The target was a DUF6894 domain-containing protein from Bradyrhizobium sp. LMTR 3, possibly a single domain of the full protein, and the binder was a 121-residue nanobody.

Target sequence: MPRYYFDLCENNELAVDEEGLELPNMRAVQIEAARSLVDIARHAVWTGAETILGHQMSIQVRDGSGPVLQAKFTFELEKHRQ

Starting nanobody: QVQLQESGGGLVQPGGSLRLSCAASGRLENIYLVSWFRQAPGKEREFVAVAFWFVDETFYADSVQGRFTVSRDDAKNTVYLQMNSLKPEDTAVYYCAIRQMDPGFKRKTYWGQGTQVTVSA

This is the structural model for those sequences.
Amino acid sequence: MPRYYFDLCENNELAVDEEGLELPNMRAVQIEAARSLVDIARHAVWTGAETILGHQMSIQVRDGSGPVLQAKFTFELEKHRQ
Amino acid sequence: QVQLQESGGGLVQPGGSLRLSCAASGRLENIYLVSWFRQAPGKEREFVAVAFWFVDETFYADSVQGRFTVSRDDAKNTVYLQMNSLKPEDTAVYYCAIRQMDPGFKRKTYWGQGTQVTVSA
Repeated sequence: MPRYYFDLCENNELAVDEEGLELPNMRAVQIEAARSLVDIARHAVWTGAETILGHQMSIQVRDGSGPVLQAKFTFELEKHRQ
Repeated sequence: QVQLQESGGGLVQPGGSLRLSCAASGRLENIYLVSWFRQAPGKEREFVAVAFWFVDETFYADSVQGRFTVSRDDAKNTVYLQMNSLKPEDTAVYYCAIRQMDPGFKRKTYWGQGTQVTVSA
């Protein structure tokens, strides 16, 4: 079963997924990439990390042959009042 | 930390059924991935199933598709593996695993200690 690695790219920093995860098909890979992005965004907001405000977060997925897909999340706040 | 405890394994005849439980405790997040793996003596660990709580989707290895079903009880933080139409080839130690984001943006997979399933021919 193929093993996929879900690297986190945030503020020009790369957190390498050294463990990886065995997944049976590309649909499962896409879901895991999306879940990882949501999970990272939740933790960023919960901890008050500045990395979520006006920034991009991405999950870069690779396998033994190289890049497979990328999922991006961008969060922006626009104040309309003081 | 997350701690996992499998249970429900045992000895069963071919064609029989078992339900495995994976009880999770500790600092469990709301959006985690749950997997089931198995390992027979002298063989490599084999993927069985993966469940995505967030989108309510589950994927199975071809060898168990249609016979095994993953379910959950959110109130108990417990995941189940219902195994039907069991075959001698299903004999293995079964492990559950949870993957989540811990504090500090650390992705970790937590493993249970396993439960033995034996299908005697």

The site centered on a helical stretch of the target from R27 to H43, which mixed charged side chains with hydrophobic ones such as I31 and I40. Beside it lay strand residues F6 and L8 and an acidic loop running from D17 to N25. Numbering is sequential along each chain, with no antibody scheme applied.

Every structure and outcome here came from computational prediction, and none was measured. Each variant was built on the best design so far, the incumbent, and compared with it.

## Variant 1

E29->S, F59->N and P103->T came out behind in the prediction. In CDR1, serine gave up the salt bridge to target R42. In CDR2, F59 had lain across target P24, N25, R27, A28 and I31, whereas asparagine offered only a hydrogen bond to N25, probably a poor trade. Position 103 stayed peripheral.

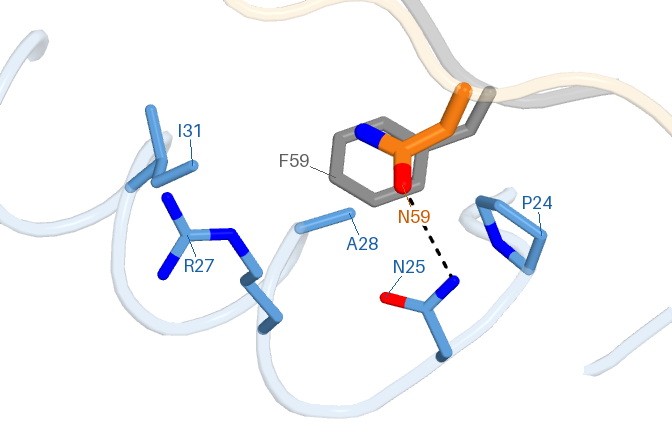
Binder F59->N near target P24, N25 and A28, with the old side chain gray, the new one orange and target residues blue. Dashes in these pictures mark polar contacts in a single prediction; the discussion ignores those that don't recur across predictions.

## Variant 2

With E29->D and T109->N, predicted affinity increased. Aspartate kept the bridge to target R42, though it sat near the like-charged D39. In CDR3, T109 had hydrogen-bonded to target E19; N109 bonded to E19 through the backbone and also reached the backbone of G20, plausibly securing that loop. Both edits entered the incumbent.

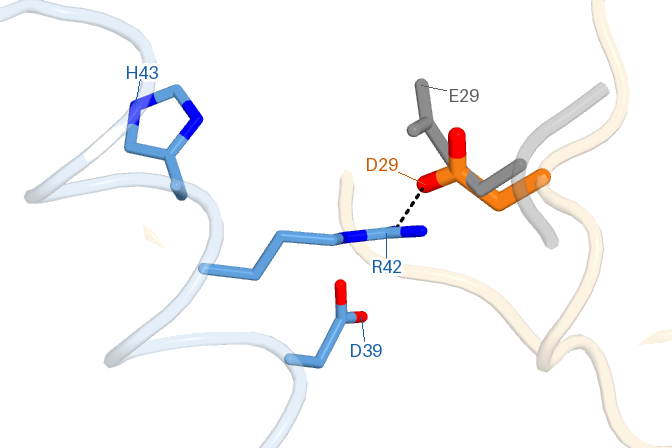
Binder E29->D beside target D39 and R42.

## Variant 3

F52->Y, V55->P, F105->Y and R107->L were predicted to weaken binding. Y52 added a hydrogen bond to target E32, and P55 still touched target I31. The cost may have been in CDR3, where Y105 lost target I40 and L107 exchanged hydrogen bonds to the backbone of target F6 and A15 for contact with S36.

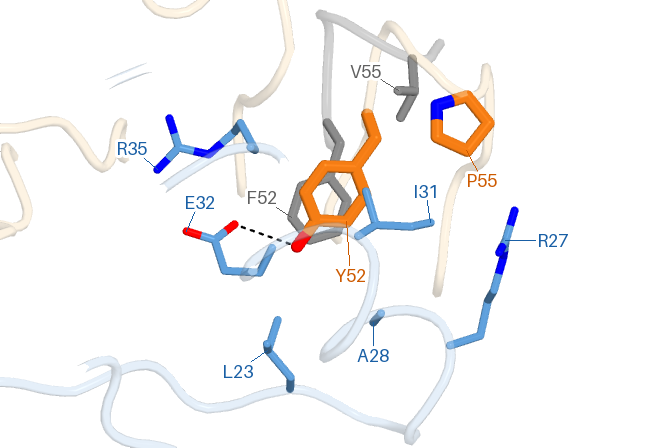
Binder F52->Y and V55->P near target A28, I31 and E32.

## Variant 4

Y32->H, F52->L, Q100->K and K108->R came out ahead in the prediction. Y32 had only grazed target R35, but the smaller histidine settled against E32, R35 and S36 and hydrogen-bonded to E32 and D39. Its two ring nitrogens suited that polar stretch. R108 turned a glancing contact with target E19 into a salt bridge.

L52 kept target A28 and I31 while releasing E32, and position 100 remained without a stable partner. The new polar contacts apparently outweighed the loss of binder D29's bridge to target R42. All four edits were carried forward.

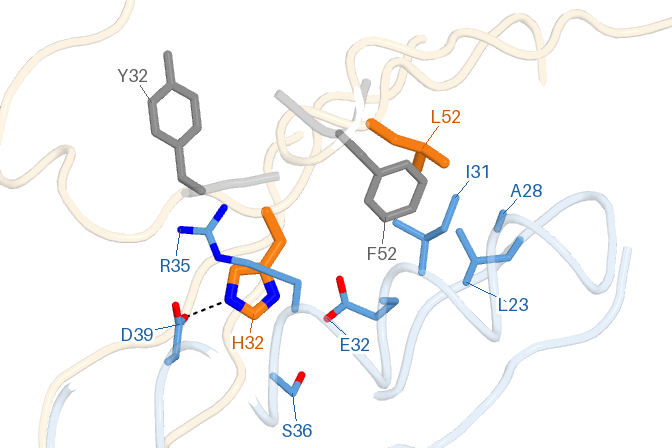
Binder F52->L and Y32->H along target A28, I31, E32 and D39.

## Variant 5

Predicted affinity decreased sharply with I31->E, H32->F, L52->F and V55->Y. Phenylalanine at 32 could not make histidine's hydrogen bonds and only brushed target R35, a likely source of the loss. Binder E31 bridged to target R42 but approached the acidic D39. F52 regained target E32, and Y55 stayed on target I31.

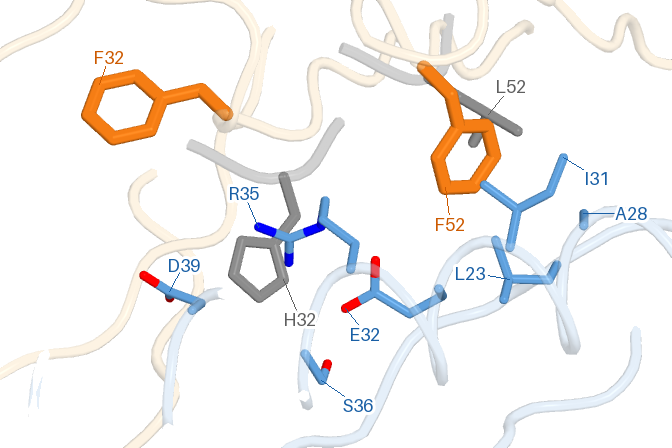
Binder L52->F and H32->F near target I31, E32 and R35.

## Variant 6

N30->D, F59->S and F105->M came out behind in the prediction. N30 had rested on target D39 and hydrogen-bonded to R42; aspartate bridged to R35 and R42 but put a negative charge beside D39. S59 retained only a hydrogen bond to target N25, and M105 lost target L8, suggesting that both aromatic rings had supplied useful coverage.

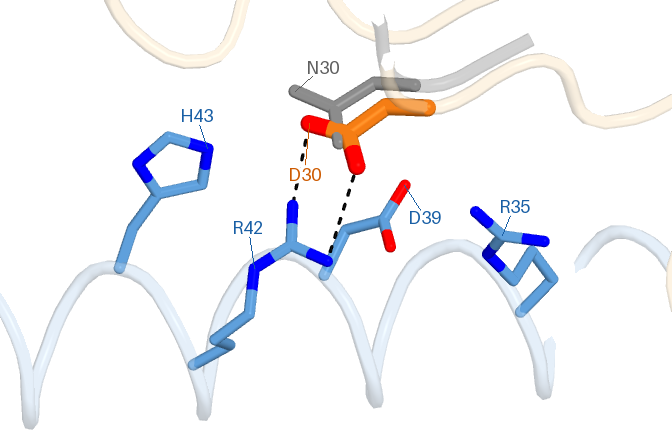
Binder N30->D among target R35, D39 and R42.

## Variant 7

F105->N, R107->L and N109->Y were predicted to weaken binding greatly. N105 found a hydrogen bond to target E10 but left L8 and H43. L107 lay against target L8 and S36 in place of arginine's backbone bonds, and Y109 replaced the bonds to target E19 and G20 with simple packing. Several CDR3 anchors thus changed at once.

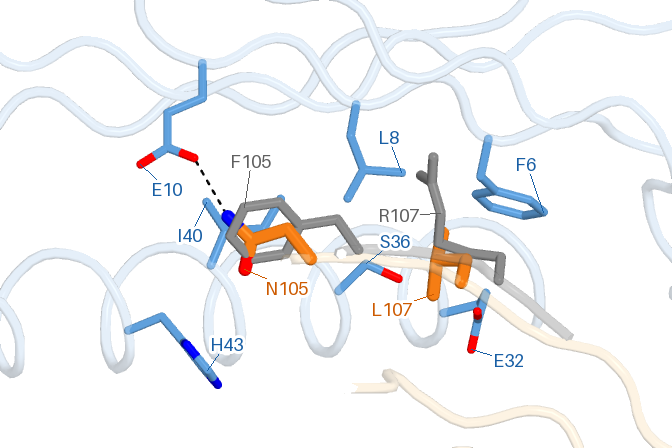
Binder R107->L and F105->N near target L8, E10, S36 and I40.

## Variant 8

I31->R, R99->Q and R108->D came out far behind in the prediction, with no reliable placement of the binder. In the incumbent, R99 had bridged target D17 and E32, and R108 had bridged E19. Neutralizing one and reversing the other probably spoiled the match to this acidic surface, though the new contacts could not be read.

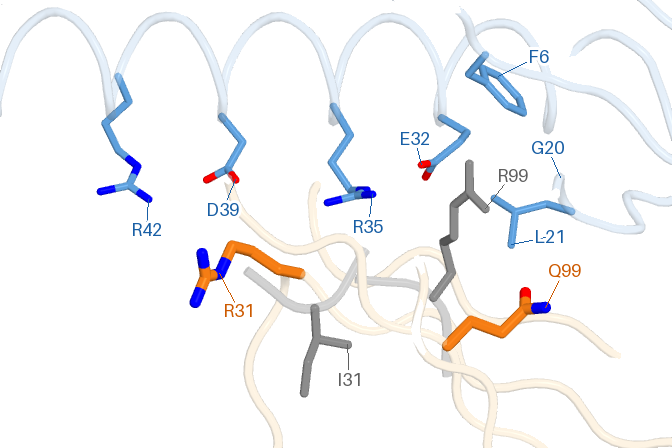
Binder R99->Q and I31->R with target L21, E32, R35 and D39.

## Variant 9

With E57->W, F105->Q, R107->L and R108->H, predicted affinity decreased. Salt bridges from position 57 to target R27 and from 108 to target E19 both disappeared. W57 lay on target R27 and A28, apparently displacing binder F59. Q105 kept only target H43, and L107 touched only S36, so neither covered the hydrophobic L8.

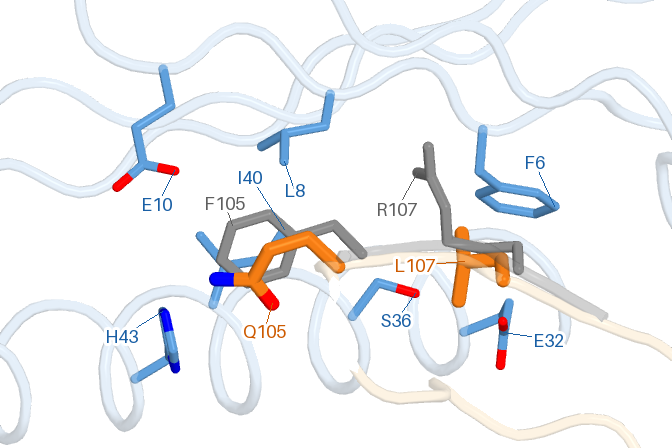
Binder R107->L and F105->Q near target L8, S36 and H43.

## Variant 10

L33->P and R107->T were predicted to weaken binding substantially. Position 33 moved from target L21 to R35, and neighboring H32 lost its hold on target E32, perhaps because proline constrained the CDR1 backbone. The short threonine scarcely reached target D17 and put nothing in place of arginine's bonds to F6 and A15.

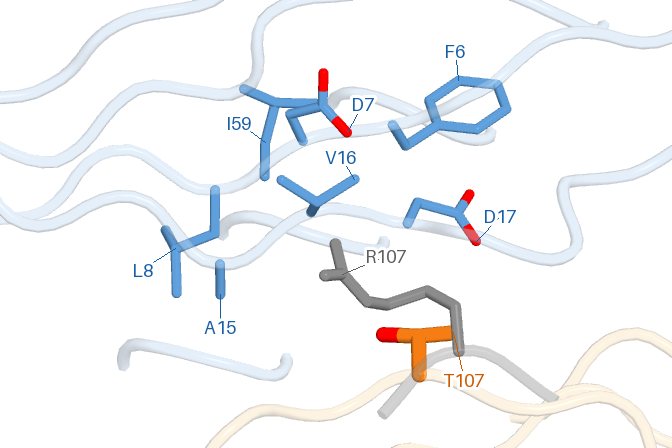
Binder R107->T near target F6, A15 and D17.

## Variant 11

N30->P and V50->L came out behind in the prediction. L50 touched target P24 just as valine had, but P30 lost target D39 and R42. Binder I31 also lost its backbone bond to target R35, and H32 let go of target E32. Again, a proline seemed to disturb its CDR1 neighbors.

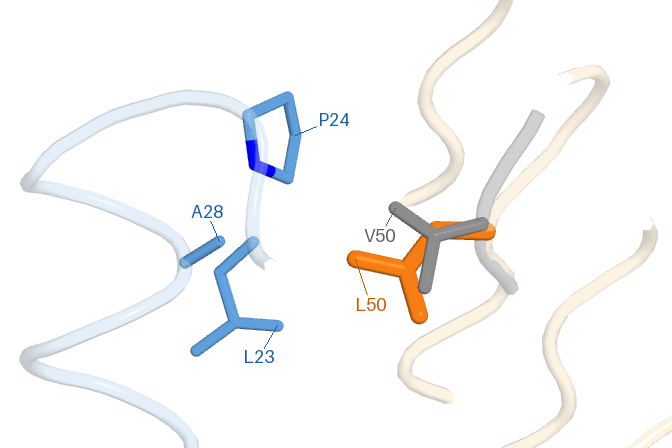
Binder V50->L beside target L23, P24 and A28.

## Variant 12

Predicted affinity decreased steeply with L52->R, F59->Y and R108->A, and the binder's position became uncertain. Arginine brought a long, charged side chain to where leucine had covered target A28 and I31, while alanine could not bridge to E19. Either could have mattered, and the effect of Y59 could not be separated.

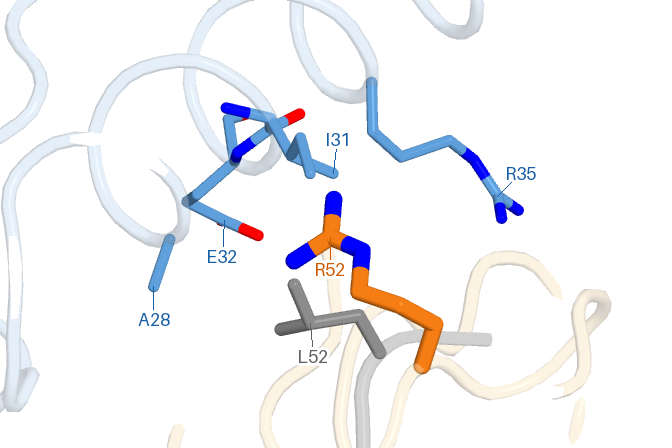
Binder L52->R near target A28 and I31, with the variant overlaid on the earlier design's pose.

## Variant 13

F54->E, V55->L, R99->Y and R107->V came out far behind in the prediction, leaving no trustworthy complex. F54 had covered target I31, R35 and V38, a largely nonpolar contact likely ill suited to glutamate. The variant also removed both arginines that had met target D17.

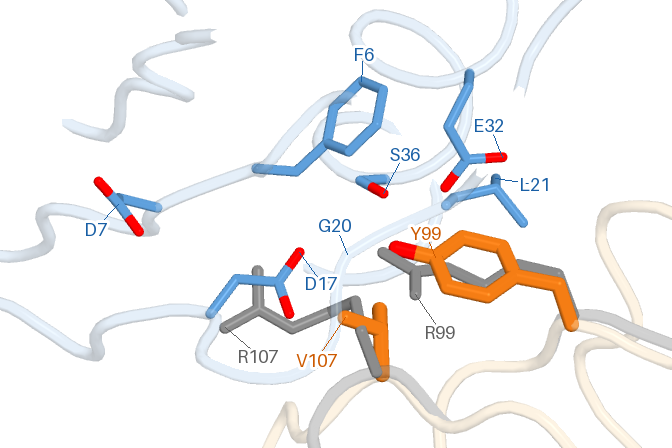
Binder R99->Y and R107->V near target F6, D17 and E32.

## Variant 14

F59->N, R99->K and F105->Y were predicted to weaken binding markedly, and no dependable pose emerged. Lysine preserved the charge at 99 but lacked the broad guanidinium group that had linked target D17, E32 and the G20 backbone. Charge alone may have been insufficient, although two contacting phenylalanines changed as well.

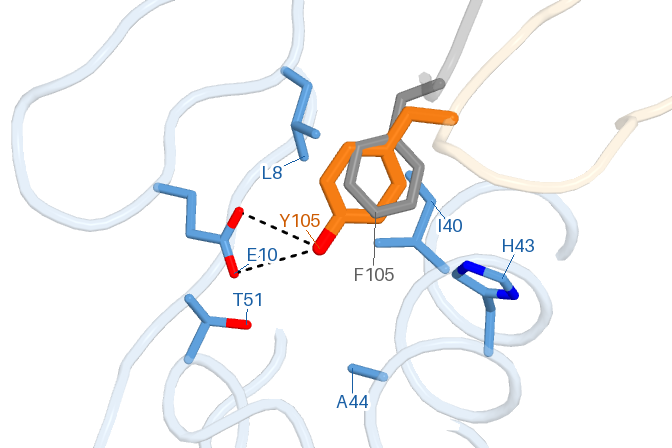
Binder F105->Y near target L8, I40 and H43.

## Variant 15

With V55->E, F59->H, R99->H and F105->Y, predicted affinity decreased greatly. The binder shifted on the target. H99 kept target L21 and hydrogen-bonded to E32, but both salt bridges were gone. H59 touched only target P24, and Y105 lost H43. New bridges from binder E55 to target R35 and binder R107 to target E32 evidently did not compensate.

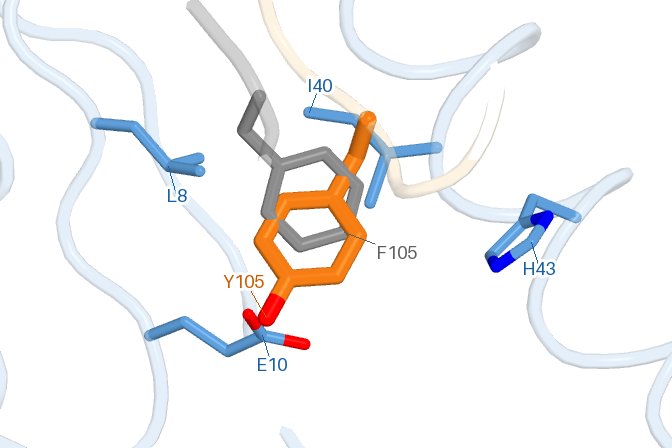
Binder F105->Y with target L8, E10, I40 and H43.

## Variant 16

W53->L, T58->I and R107->L were predicted to strengthen binding. Positions 53 and 58 had no lasting target contact before or after. L107 gave up arginine's backbone bonds and packed against target F6 and L8, a good hydrophobic match. In CDR2, F54 gained target A34 and E57 gained target I31.

Leucine at 107 had appeared in three losing variants, each of which also replaced F105, and had never reached target F6. It may have needed that phenylalanine beside it, though indirect help from L53 or I58 was also possible. All three edits joined the incumbent.

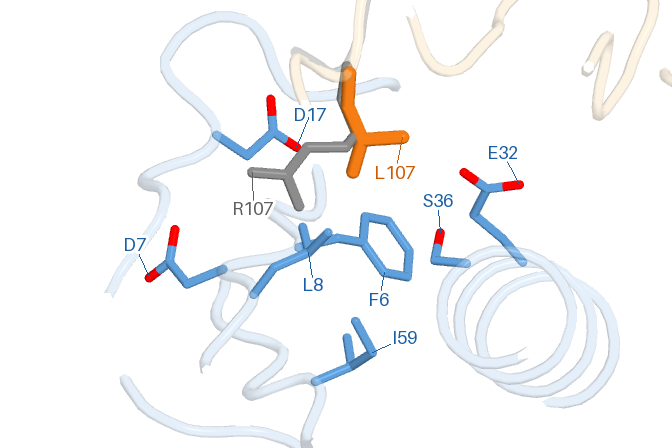
Binder R107->L beside target F6 and L8.

## Variant 17

E57->K, F59->L, R99->H and F105->R came out far behind in the prediction. K57 turned the salt bridge with target R27 into a meeting of like charges, and H99 again lost the bridges to target D17 and E32. L59 retained only target P24. R105 paired with target E10 but abandoned L8 and H43.

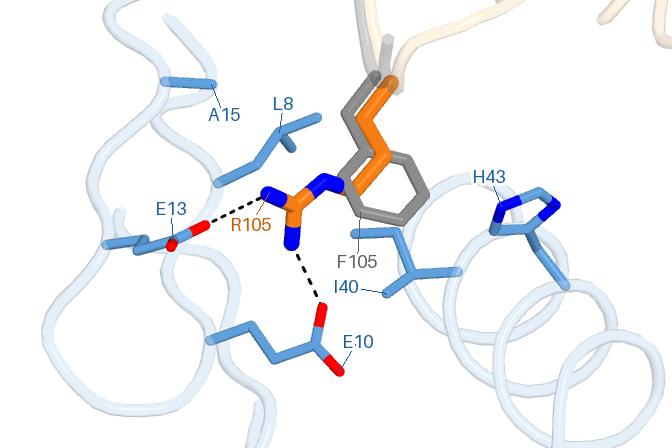
Binder F105->R near target L8, E10 and I40.

## Variant 18

Predicted affinity decreased sharply with I31->D, H32->A, L52->I and L107->W. Alanine erased histidine's bonds to target E32 and D39, while D31 bridged to target R42 but sat near D39. I52 lost target A28. W107 kept target F6 and bonded to its backbone, yet left L8 for D17 and S36.

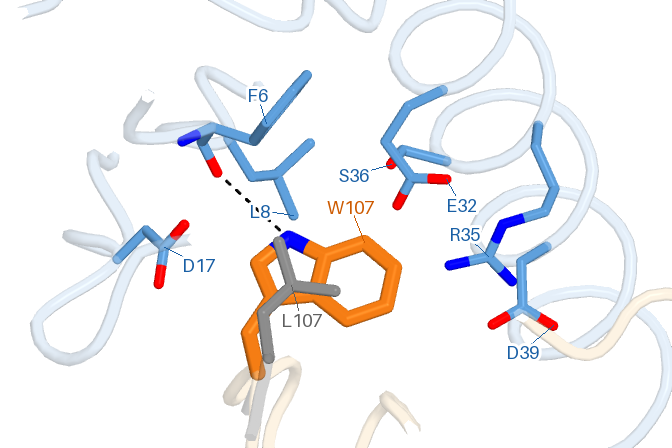
Binder L107->W near target F6, L8, D17 and S36.

## Variant 19

F59->K, R99->K and R108->I were predicted to weaken binding severely, and the binder could not be placed with confidence. The edits removed the ring lying over target P24 to A28 and both arginines facing target D17, E19 and E32. As before, lysine at 99 did not rescue a variant with other contacts altered.

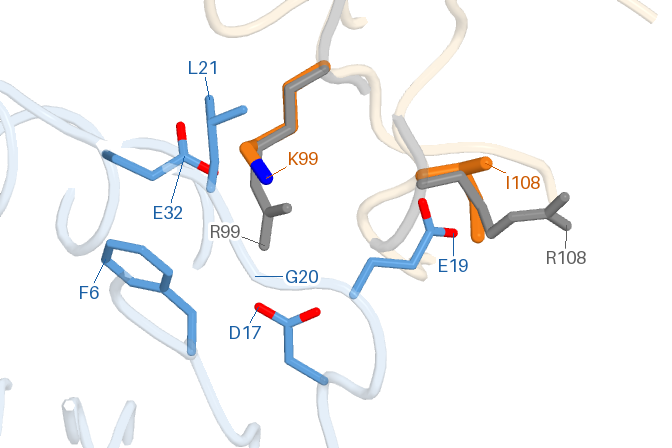
Binder R99->K and R108->I near target D17, E19 and E32, with the variant overlaid on the earlier design's pose.

## The best design

Variant 16 was the overall best, coming out far ahead of the starting nanobody in the prediction, with a confidently modelled interface. It carried E29->D, Y32->H, F52->L, W53->L, T58->I, Q100->K, R107->L, K108->R and T109->N.

Final sequence: QVQLQESGGGLVQPGGSLRLSCAASGRLDNIHLVSWFRQAPGKEREFVAVALLFVDEIFYADSVQGRFTVSRDDAKNTVYLQMNSLKPEDTAVYYCAIRKMDPGFKLRNYWGQGTQVTVSA

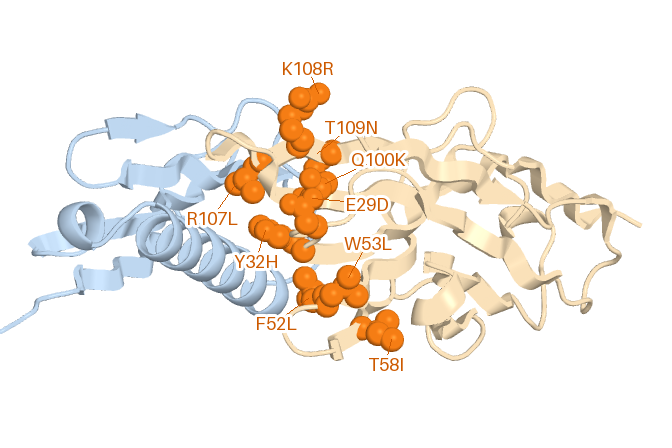
The final complex, with the target pale blue, the binder pale orange and side chains differing from the start as orange spheres.

## What the target wanted

Since edits always came in groups, preferences at single positions were inferences. The predictions favored arginine at binder position 99, spanning target D17 and E32; every variant replacing it fell far behind. They also favored R108 and N109 along the target's E19 and G20, H32 between target E32 and D39, and E57 opposite target R27.

Around these polar anchors, the predictions favored hydrophobic cover: L52 and F54 on the helix near target I31, F59 across target P24 to A28, and F105 over target L8, I40 and H43. Leucine at 107, against target F6 and L8, came out ahead only with F105 retained.

The predictions disfavored proline at binder positions 30 and 33, acidic residues at 30 or 31 beside target D39, and a positive charge facing target R27. Trading the broad packing of F59 or F105 for an isolated hydrogen bond or salt bridge never came out ahead.